Student: The target is heat shock protein 15, a bacterial protein, and the binder is a nanobody.
Target sequence: MTTIDATDAAVRLDRWLHATRWFKTRSIAVDAINNGRVEINGERAKPAKLVRTGDVLRIRRPPLVHEVVVTGLIERRVAAPLAQAQYAETAASIAARSRLEEQLALARVVEERRGGKLDRKDRRARERLKRSPDWAGNDGNPPT
Starting nanobody, numbered sequentially along the chain: EVQLVESGGGLVQAGGSLRLSCVASGITLDGKPLAWYRQPPGNERDWVATIVDDDTYYADSVKGRFTVSRDNAKNTLYLQMNSLEPEDTATYYCWDKTSKIWGQGTLVTVSS

Predicted starting complex, target first:
Amino acid sequence: MTTIDATDAAVRLDRWLHATRWFKTRSIAVDAINNGRVEINGERAKPAKLVRTGDVLRIRRPPLVHEVVVTGLIERRVAAPLAQAQYAETAASIAARSRLEEQLALARVVEERRGGKLDRKDRRARERLKRSPDWAGNDGNPPT
Amino acid sequence: EVQLVESGGGLVQAGGSLRLSCVASGITLDGKPLAWYRQPPGNERDWVATIVDDDTYYADSVKGRFTVSRDNAKNTLYLQMNSLEPEDTATYYCWDKTSKIWGQGTLVTVSS
Repeated sequence: MTTIDATDAAVRLDRWLHATRWFKTRSIAVDAINNGRVEINGERAKPAKLVRTGDVLRIRRPPLVHEVVVTGLIERRVAAPLAQAQYAETAASIAARSRLEEQLALARVVEERRGGKLDRKDRRARERLKRSPDWAGNDGNPPT
Repeated sequence: EVQLVESGGGLVQAGGSLRLSCVASGITLDGKPLAWYRQPPGNERDWVATIVDDDTYYADSVKGRFTVSRDNAKNTLYLQMNSLEPEDTATYYCWDKTSKIWGQGTLVTVSS
């Protein structure tokens, strides 16, 4: 037994991300971690890295970034209300995400008023935002 | 040679208050997520509180009684503990989540 604690409660990062519905499958969570889209406490991690309560995660779904504090640990995927109870998004993260969503909505309105003159460029940008990798945004999973 | 030094622990009667300090050297605390943990005698280390910028997060067992804060100019993290109960008896540690450094801890004993 180490001097720190041999029995600290912890869950693998890839499993926690799947269990809390940040990613639709564990395999998708593993890919996101390996591509540098998930950090624990300011550092890139491996899928097997252990998550504990109190850890701060940064989860990237371009162009969105979510910063959450882990408040609970689960290993198996659960319904959205229980999944959302396992973390708290920081106020700064919520505000930044809301501002970006507003900017995207305004850009859509401006394009419609201009008659689509910048249509290809703006549409491609909007499509990249809507088609964020592997996160299940199309079926109404927790963050947009 | 990053060091975190906790202080402010001691013996206090139930219902009392203590303020813990954690002074860092070798790193700056500004811009880092910081936390307090505690280890009750013979038990696992439990999360107490986390501060990210100006936002604070607490374990359910301490909400409303404990307040985490920091003073970036003094490179110090604080834990104000009010309405202490015997179940709060533990060694308290501050933790810089970025560097993964633990302090030596400061013992808090709450008597009934």
Structures and outcomes alike are computed: a structure prediction model's view of the interface, not a lab assay, settles how each change is judged. The first round makes two changes, P33H in CDR1 and Y57L in CDR2. In the starting design, P33 packs against the target's V56, on a strand, while Y57 lies against V69, A88 and T90. What happens?

Tutor: The pair is predicted to impair binding severely, so the starting design remains the incumbent. The model can't settle on a placement for this variant, so there are no new contacts to read. One possible reason is that leucine gives up the broad aromatic ring that covers V69 and A88. Since P33H comes along with it, neither change can be blamed alone.

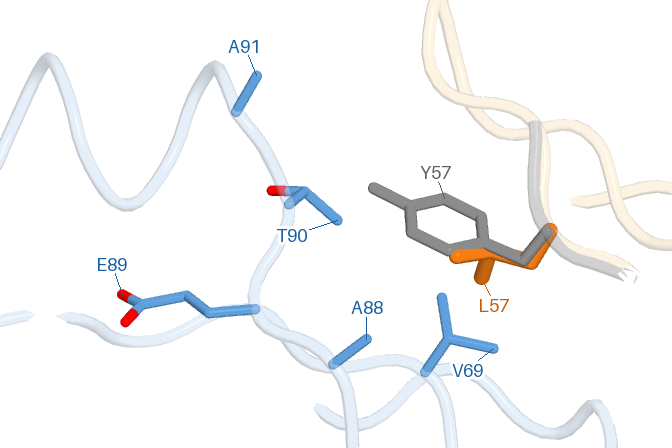
Y57L laid onto the earlier design's pose, near the target's V69, A88, E89, T90 and A91; the old side chain is gray, the new one orange and the target's residues blue. These views use one predicted model apiece and draw its polar contacts as dashes; the description keeps to bonds found in a majority of the models.

Student: Next is T98Y, in CDR3. T98 only grazes N41 and E43, on a target loop. Does a much bigger side chain matter there?

Tutor: Hardly: computed binding stays about level, and the incumbent is kept. Y98 makes only glancing contact with G42 and E43. Elsewhere, W95 picks up packing on N41, while V52 loses V56 and K97 loses its packing on G54 and D55. The likely reading is that tyrosine's extra size finds little to rest against on this loop.

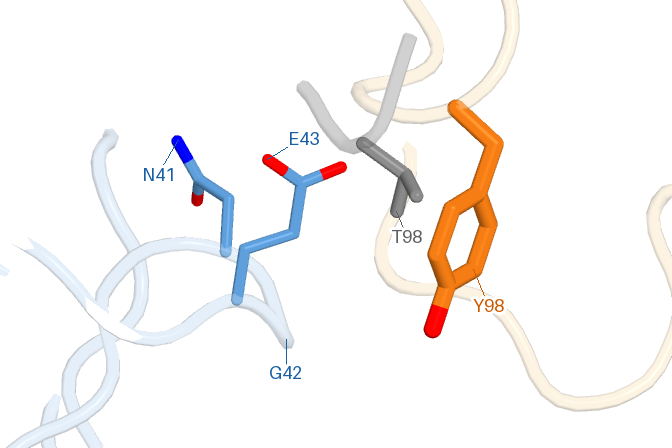
T98Y beside the target's N41, G42 and E43.

Student: The following round tries T98R at the same spot, again replacing a threonine that brushes N41 and E43. Now the new side chain carries a positive charge, and E43 is negative.

Tutor: By the model, the variant is about as likely to bind as the incumbent, which stays in place. R98 skims N41, G42 and E43, and no salt bridge with E43 appears. T50 loses its packing on V69, and K97 its packing on G54. Opposite charges attract, but here the arginine doesn't seem to engage E43 firmly enough to count.

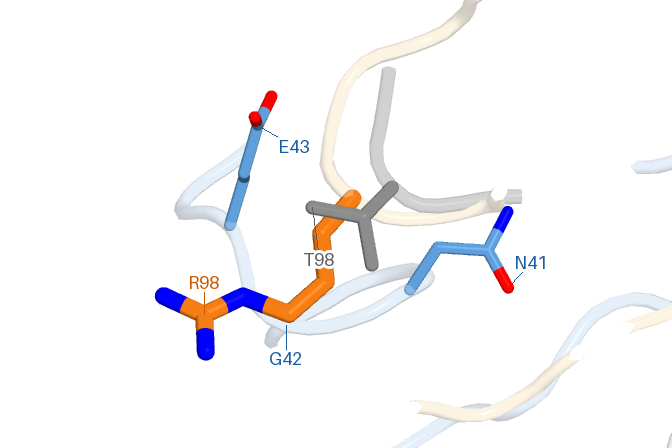
T98R beside the target's N41, G42 and E43.

Student: Back to CDR2 with Y57F, which removes only the tyrosine's hydroxyl. Y57 packs on V69, A88 and T90. Does losing a polar group help or hurt?

Tutor: The modelled interaction gets much stronger, and F57 is carried forward in a new incumbent. The ring still covers V69, A88 and T90, and now reaches E89 too. K100, in CDR3, also gains a salt bridge with E43. Phenylalanine probably suits this spot because V69 and A88 are apolar, and the tyrosine's hydroxyl had no hydrogen bond there to lose.

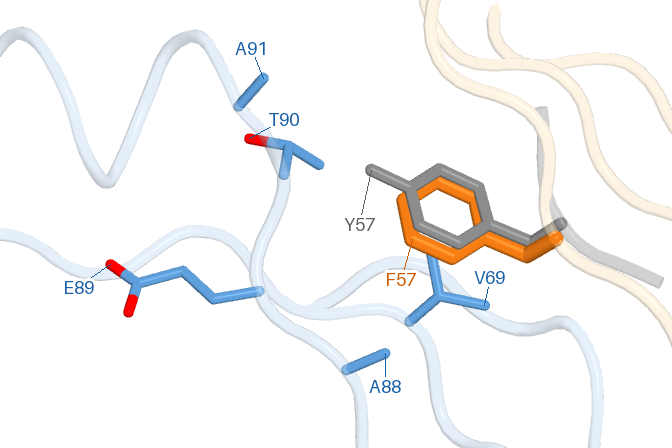
Y57F beside the target's V69, A88, E89, T90 and A91.

Student: Then two changes together: P33Y in CDR1 and T98N in CDR3. In the incumbent, P33 makes slight contact with V56, and T98 is just as light on N41 and E43.

Tutor: This pair is expected to enhance affinity, by a plain margin, and both changes carry forward. Y33 packs on N41 and V56 and hydrogen-bonds to E67, while N98 holds no steady contact. Next to Y33, K32 now forms a salt bridge with E67, though it also sits near the like-charged R58. T50 loses its packing on V69. Tyrosine plausibly helps by offering both an aromatic surface and a polar group, but the round doesn't separate it from T98N.

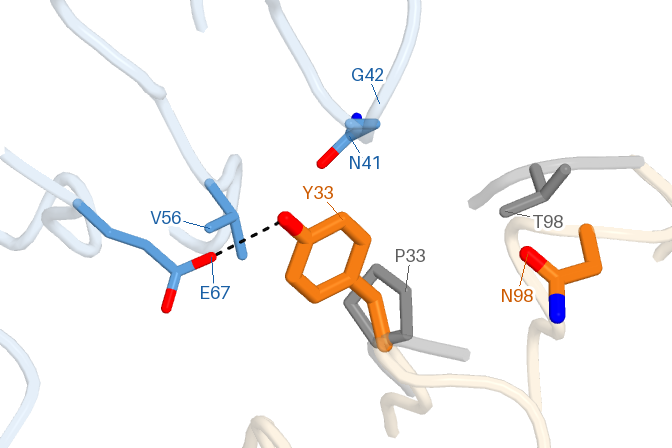
P33Y and T98N beside the target's N41, G42, V56 and E67.

Student: Now Y33E, on its own. It replaces the tyrosine that packs on N41 and V56 and hydrogen-bonds to E67.

Tutor: This variant is far less likely to bind, by the model, and Y33 stays. No trustworthy placement emerges, so its contacts can't be described. The probable trouble is charge: glutamate would put a second negative group near E67, and the aromatic ring is gone as well.

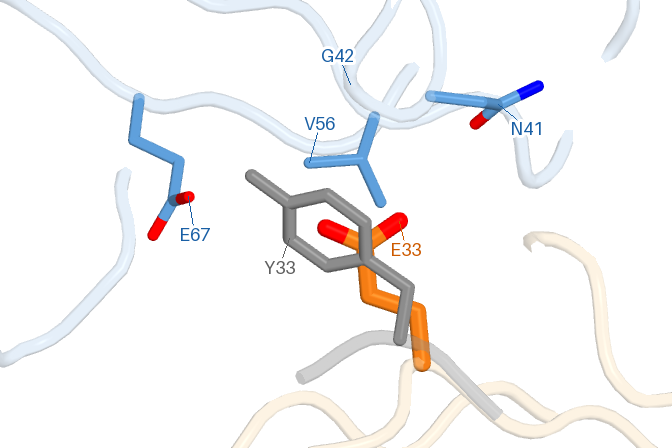
Y33E beside the target's N41, G42, V56 and E67.

Student: The next round pairs K32H with Y33D, both in CDR1. K32 has its salt bridge with E67 and its like-charged neighbor R58. Y33 has N41, V56 and the hydrogen bond to E67.

Tutor: Computed binding goes down clearly, and the incumbent holds. H32 makes no steady contact. D33 still packs on V56 but now sits close to E67, negative beside negative. T50 regains V69, while V52 loses V56. Repulsion at E67 is a reasonable suspect, yet the lost lysine may matter too, and the pair can't tell them apart.

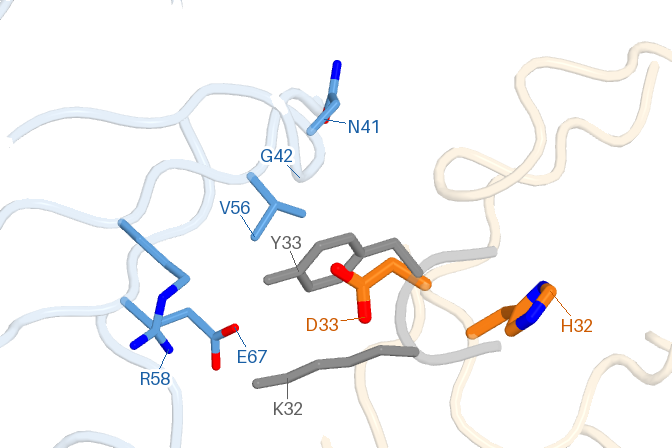
Y33D and K32H beside the target's N41, G42, V56, R58 and E67.

Student: On to CDR3 with K97L. In the starting design K97 had a salt bridge with D55, but in the incumbent it packs only on N41. Is its charge still worth keeping?

Tutor: Apparently not: the change is predicted to improve binding plainly, and L97 joins the incumbent. L97 packs on N41, just as the lysine did. T50 regains V69 and W102 packs on T2, although K32 loses its salt bridge with E67 and V52 loses V56. With no partner left for the lysine's charge, giving it up may cost little.

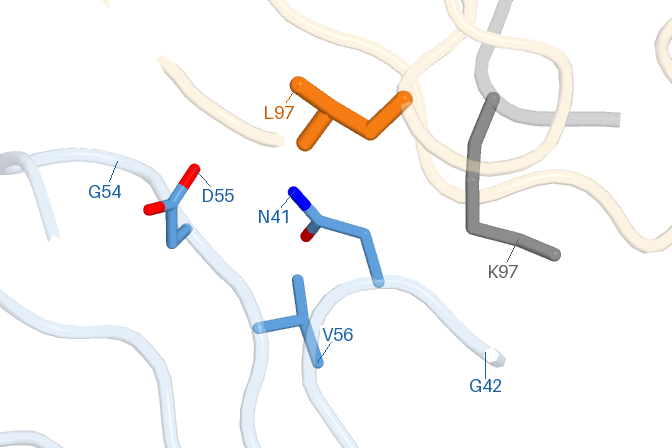
K97L beside the target's N41, G42, G54, D55 and V56.

Student: Next come F57R in CDR2 and N98K in CDR3, together. F57 packs on V69, A88, E89 and T90, while N98 lightly touches N41, G42 and E43.

Tutor: The modelled interaction gets weaker, by a plain step, so neither change is kept. R57 still packs on V69 and A88 and hydrogen-bonds to the backbone of E89, but it no longer packs on T90. K98 packs on E43, while K100 loses its salt bridge with that same residue. A charged side chain may sit poorly against the apolar V69 and A88, though the round doesn't isolate that effect.

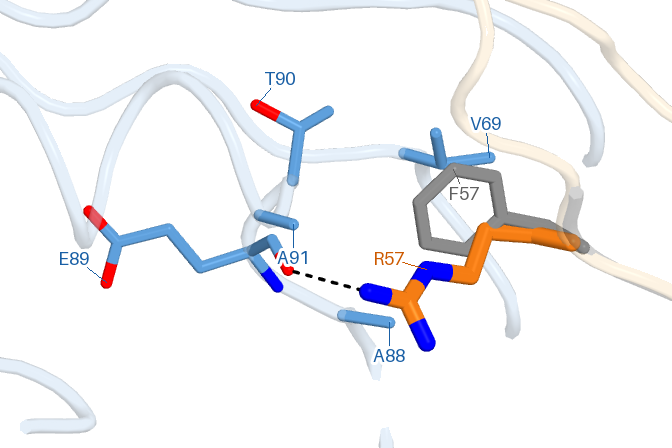
F57R beside the target's V69, A88, E89, T90 and A91.

Student: N98L comes alone. The asparagine's contacts with N41, G42 and E43 are slight, so could a greasy side chain grip better?

Tutor: It touches more but fares worse: the change is expected to reduce affinity, and N98 remains. L98 packs on G42 and E43, with no other shift in contacts to explain the drop. Perhaps an apolar side chain gains little beside a charged glutamate. More contact isn't automatically better contact.

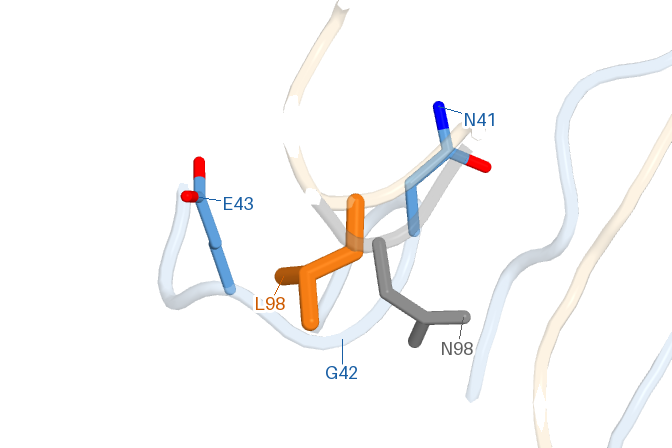
N98L beside the target's N41, G42 and E43.

Student: This round combines F57Y with L97F. It returns the tyrosine to a position that packs on V69, A88, E89 and T90, and puts a ring where L97 packs on N41.

Tutor: By the model, this design is much less likely to bind, and the incumbent stands. Y57 keeps V69, A88 and T90 and gains a hydrogen bond to the backbone of A91. F97 spreads over N41, G54 and D55. Yet the whole pose shifts, and W102 loses T2. The larger ring at 97 might be crowding the interface, but the contacts don't settle which change does the harm.

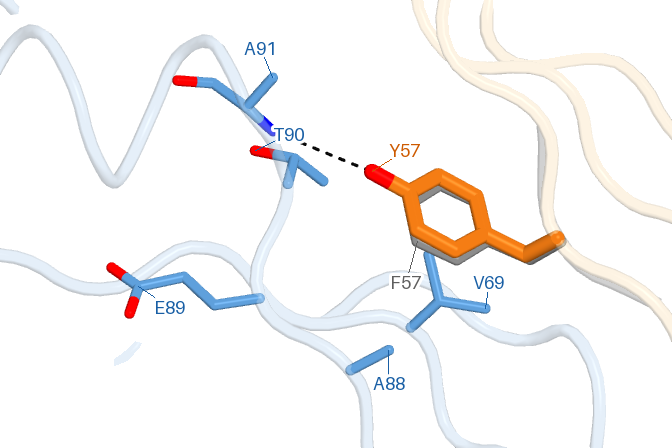
F57Y beside the target's V69, A88, E89, T90 and A91.

Student: V52L, in CDR2, is a smaller step: one apolar side chain for a slightly longer one. V52 packs on T90.

Tutor: Even so, computed binding drops plainly, and V52 is retained. L52 merely grazes E67, and the pose moves. Y33 loses N41, and Y37 and T50 lose their hydrogen bonds to the backbones of T53 and G54. L97 does gain V56, and K100 bonds to the backbone of N41. The extra length probably doesn't fit without disturbing its neighbors.

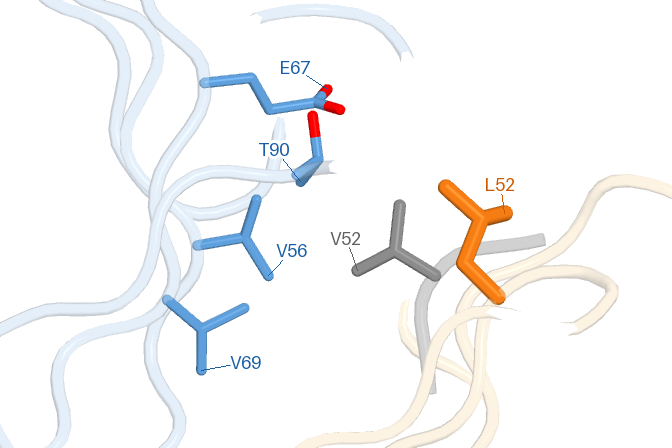
V52L beside the target's V56, E67, V69 and T90.

Student: Two CDR3 changes follow, L97Q and N98D. L97 packs on N41, and N98 lightly touches N41, G42 and E43.

Tutor: The pair is predicted to impair binding, again by a plain margin, and the incumbent is unchanged. Q97 still packs on N41, but D98 has no steady contact. The pose shifts, and the same bonds from Y37 and T50 disappear. W95 and K100 pick up contacts with N41, evidently without making up the loss. A negative D98 would be unwelcome near E43, though Q97 may share the blame.

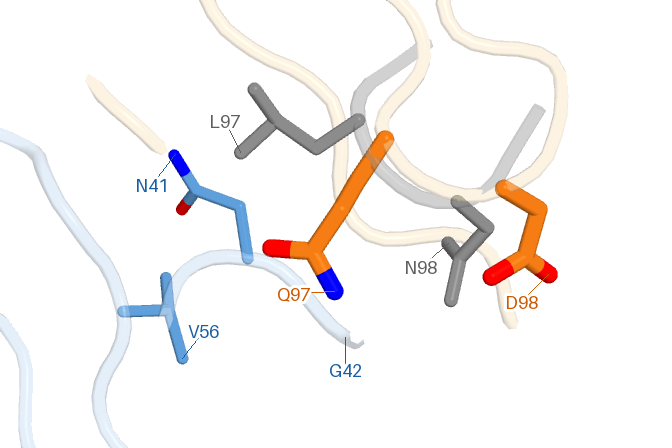
L97Q and N98D beside the target's N41, G42 and V56, with the old binder laid onto the new pose.

Student: Now histidine goes in twice, as Y33H and L97H. Y33 packs on N41, V56 and E67 and hydrogen-bonds to E67; L97 packs on N41.

Tutor: The modelled interaction becomes far weaker, and both histidines are dropped. H33 keeps only V56. H97 does gain hydrogen bonds, to N41 and to the backbone of G54, while K100 trades its salt bridge with E43 for simple packing. Losing the tyrosine's contact with E67 may outweigh what H97 gains, but the two changes aren't separated.

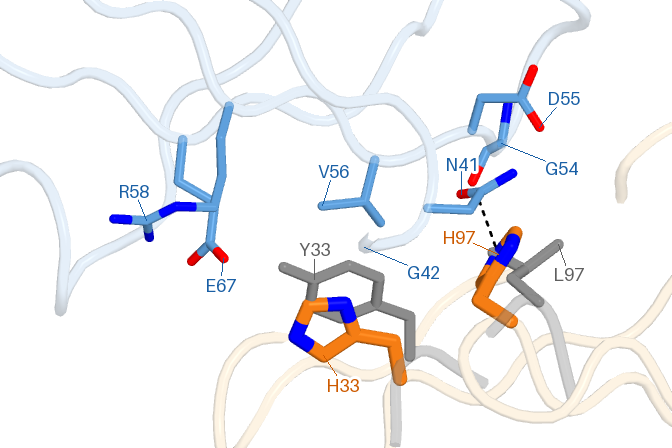
Y33H and L97H beside the target's N41, G42, G54, D55, V56, R58 and E67.

Student: L97I swaps the leucine that packs on N41 for a side chain of the same size and similar greasiness. Can that matter?

Tutor: It can: the variant is less likely to bind, by the model, and plainly so, which leaves L97 in place. I97 still packs on N41, but Y33 loses N41, and T50 loses both its bond to the backbone of G54 and its packing on V69. The two side chains differ only in where they branch, so shape seems to count here, not just greasiness.

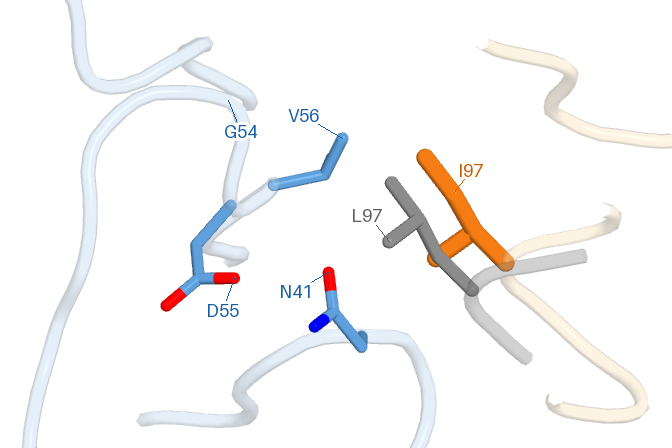
L97I beside the target's N41, G54, D55 and V56.

Student: Which design stands as the overall best?

Tutor: The one carrying P33Y, Y57F, K97L and T98N, whose predicted binding is far better than the starting design's.
Best design: EVQLVESGGGLVQAGGSLRLSCVASGITLDGKYLAWYRQPPGNERDWVATIVDDDTFYADSVKGRFTVSRDNAKNTLYLQMNSLEPEDTATYYCWDLNSKIWGQGTLVTVSS

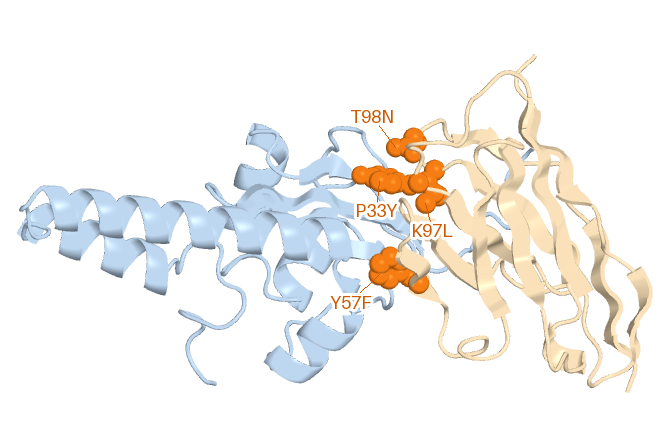
The whole complex, target pale blue and binder pale orange, with the side chains that differ from the start as orange spheres.

Student: So what does this target want from a binder?

Tutor: The predictions favor an aromatic, uncharged residue at 57, against V69, A88, E89 and T90. Phenylalanine clearly beats tyrosine when tested alone; leucine and arginine fare worse, but only in pairs.

At 33, they favor tyrosine, which packs on N41 and V56 and bonds to E67. Avoid acids there: glutamate alone does great harm, and aspartate fails alongside K32H. Histidine also does badly, though always with a partner change.

At 97, leucine is favored over lysine and isoleucine in single tests. Phenylalanine, glutamine and histidine all lose in combinations, so their own effects stay uncertain.

Position 98 is more tolerant at first, when tyrosine and arginine change little. Once asparagine is there, leucine weakens the prediction, and lysine and aspartate do so in pairs. Asparagine's own benefit is unproven, because it arrives with P33Y.

At 52, keep the compact valine. Also protect T50's hydrogen bond to the backbone of G54: it vanishes in several of the weaker variants, though that is a pattern and not a proven cause. K100, finally, offers a positive charge to E43.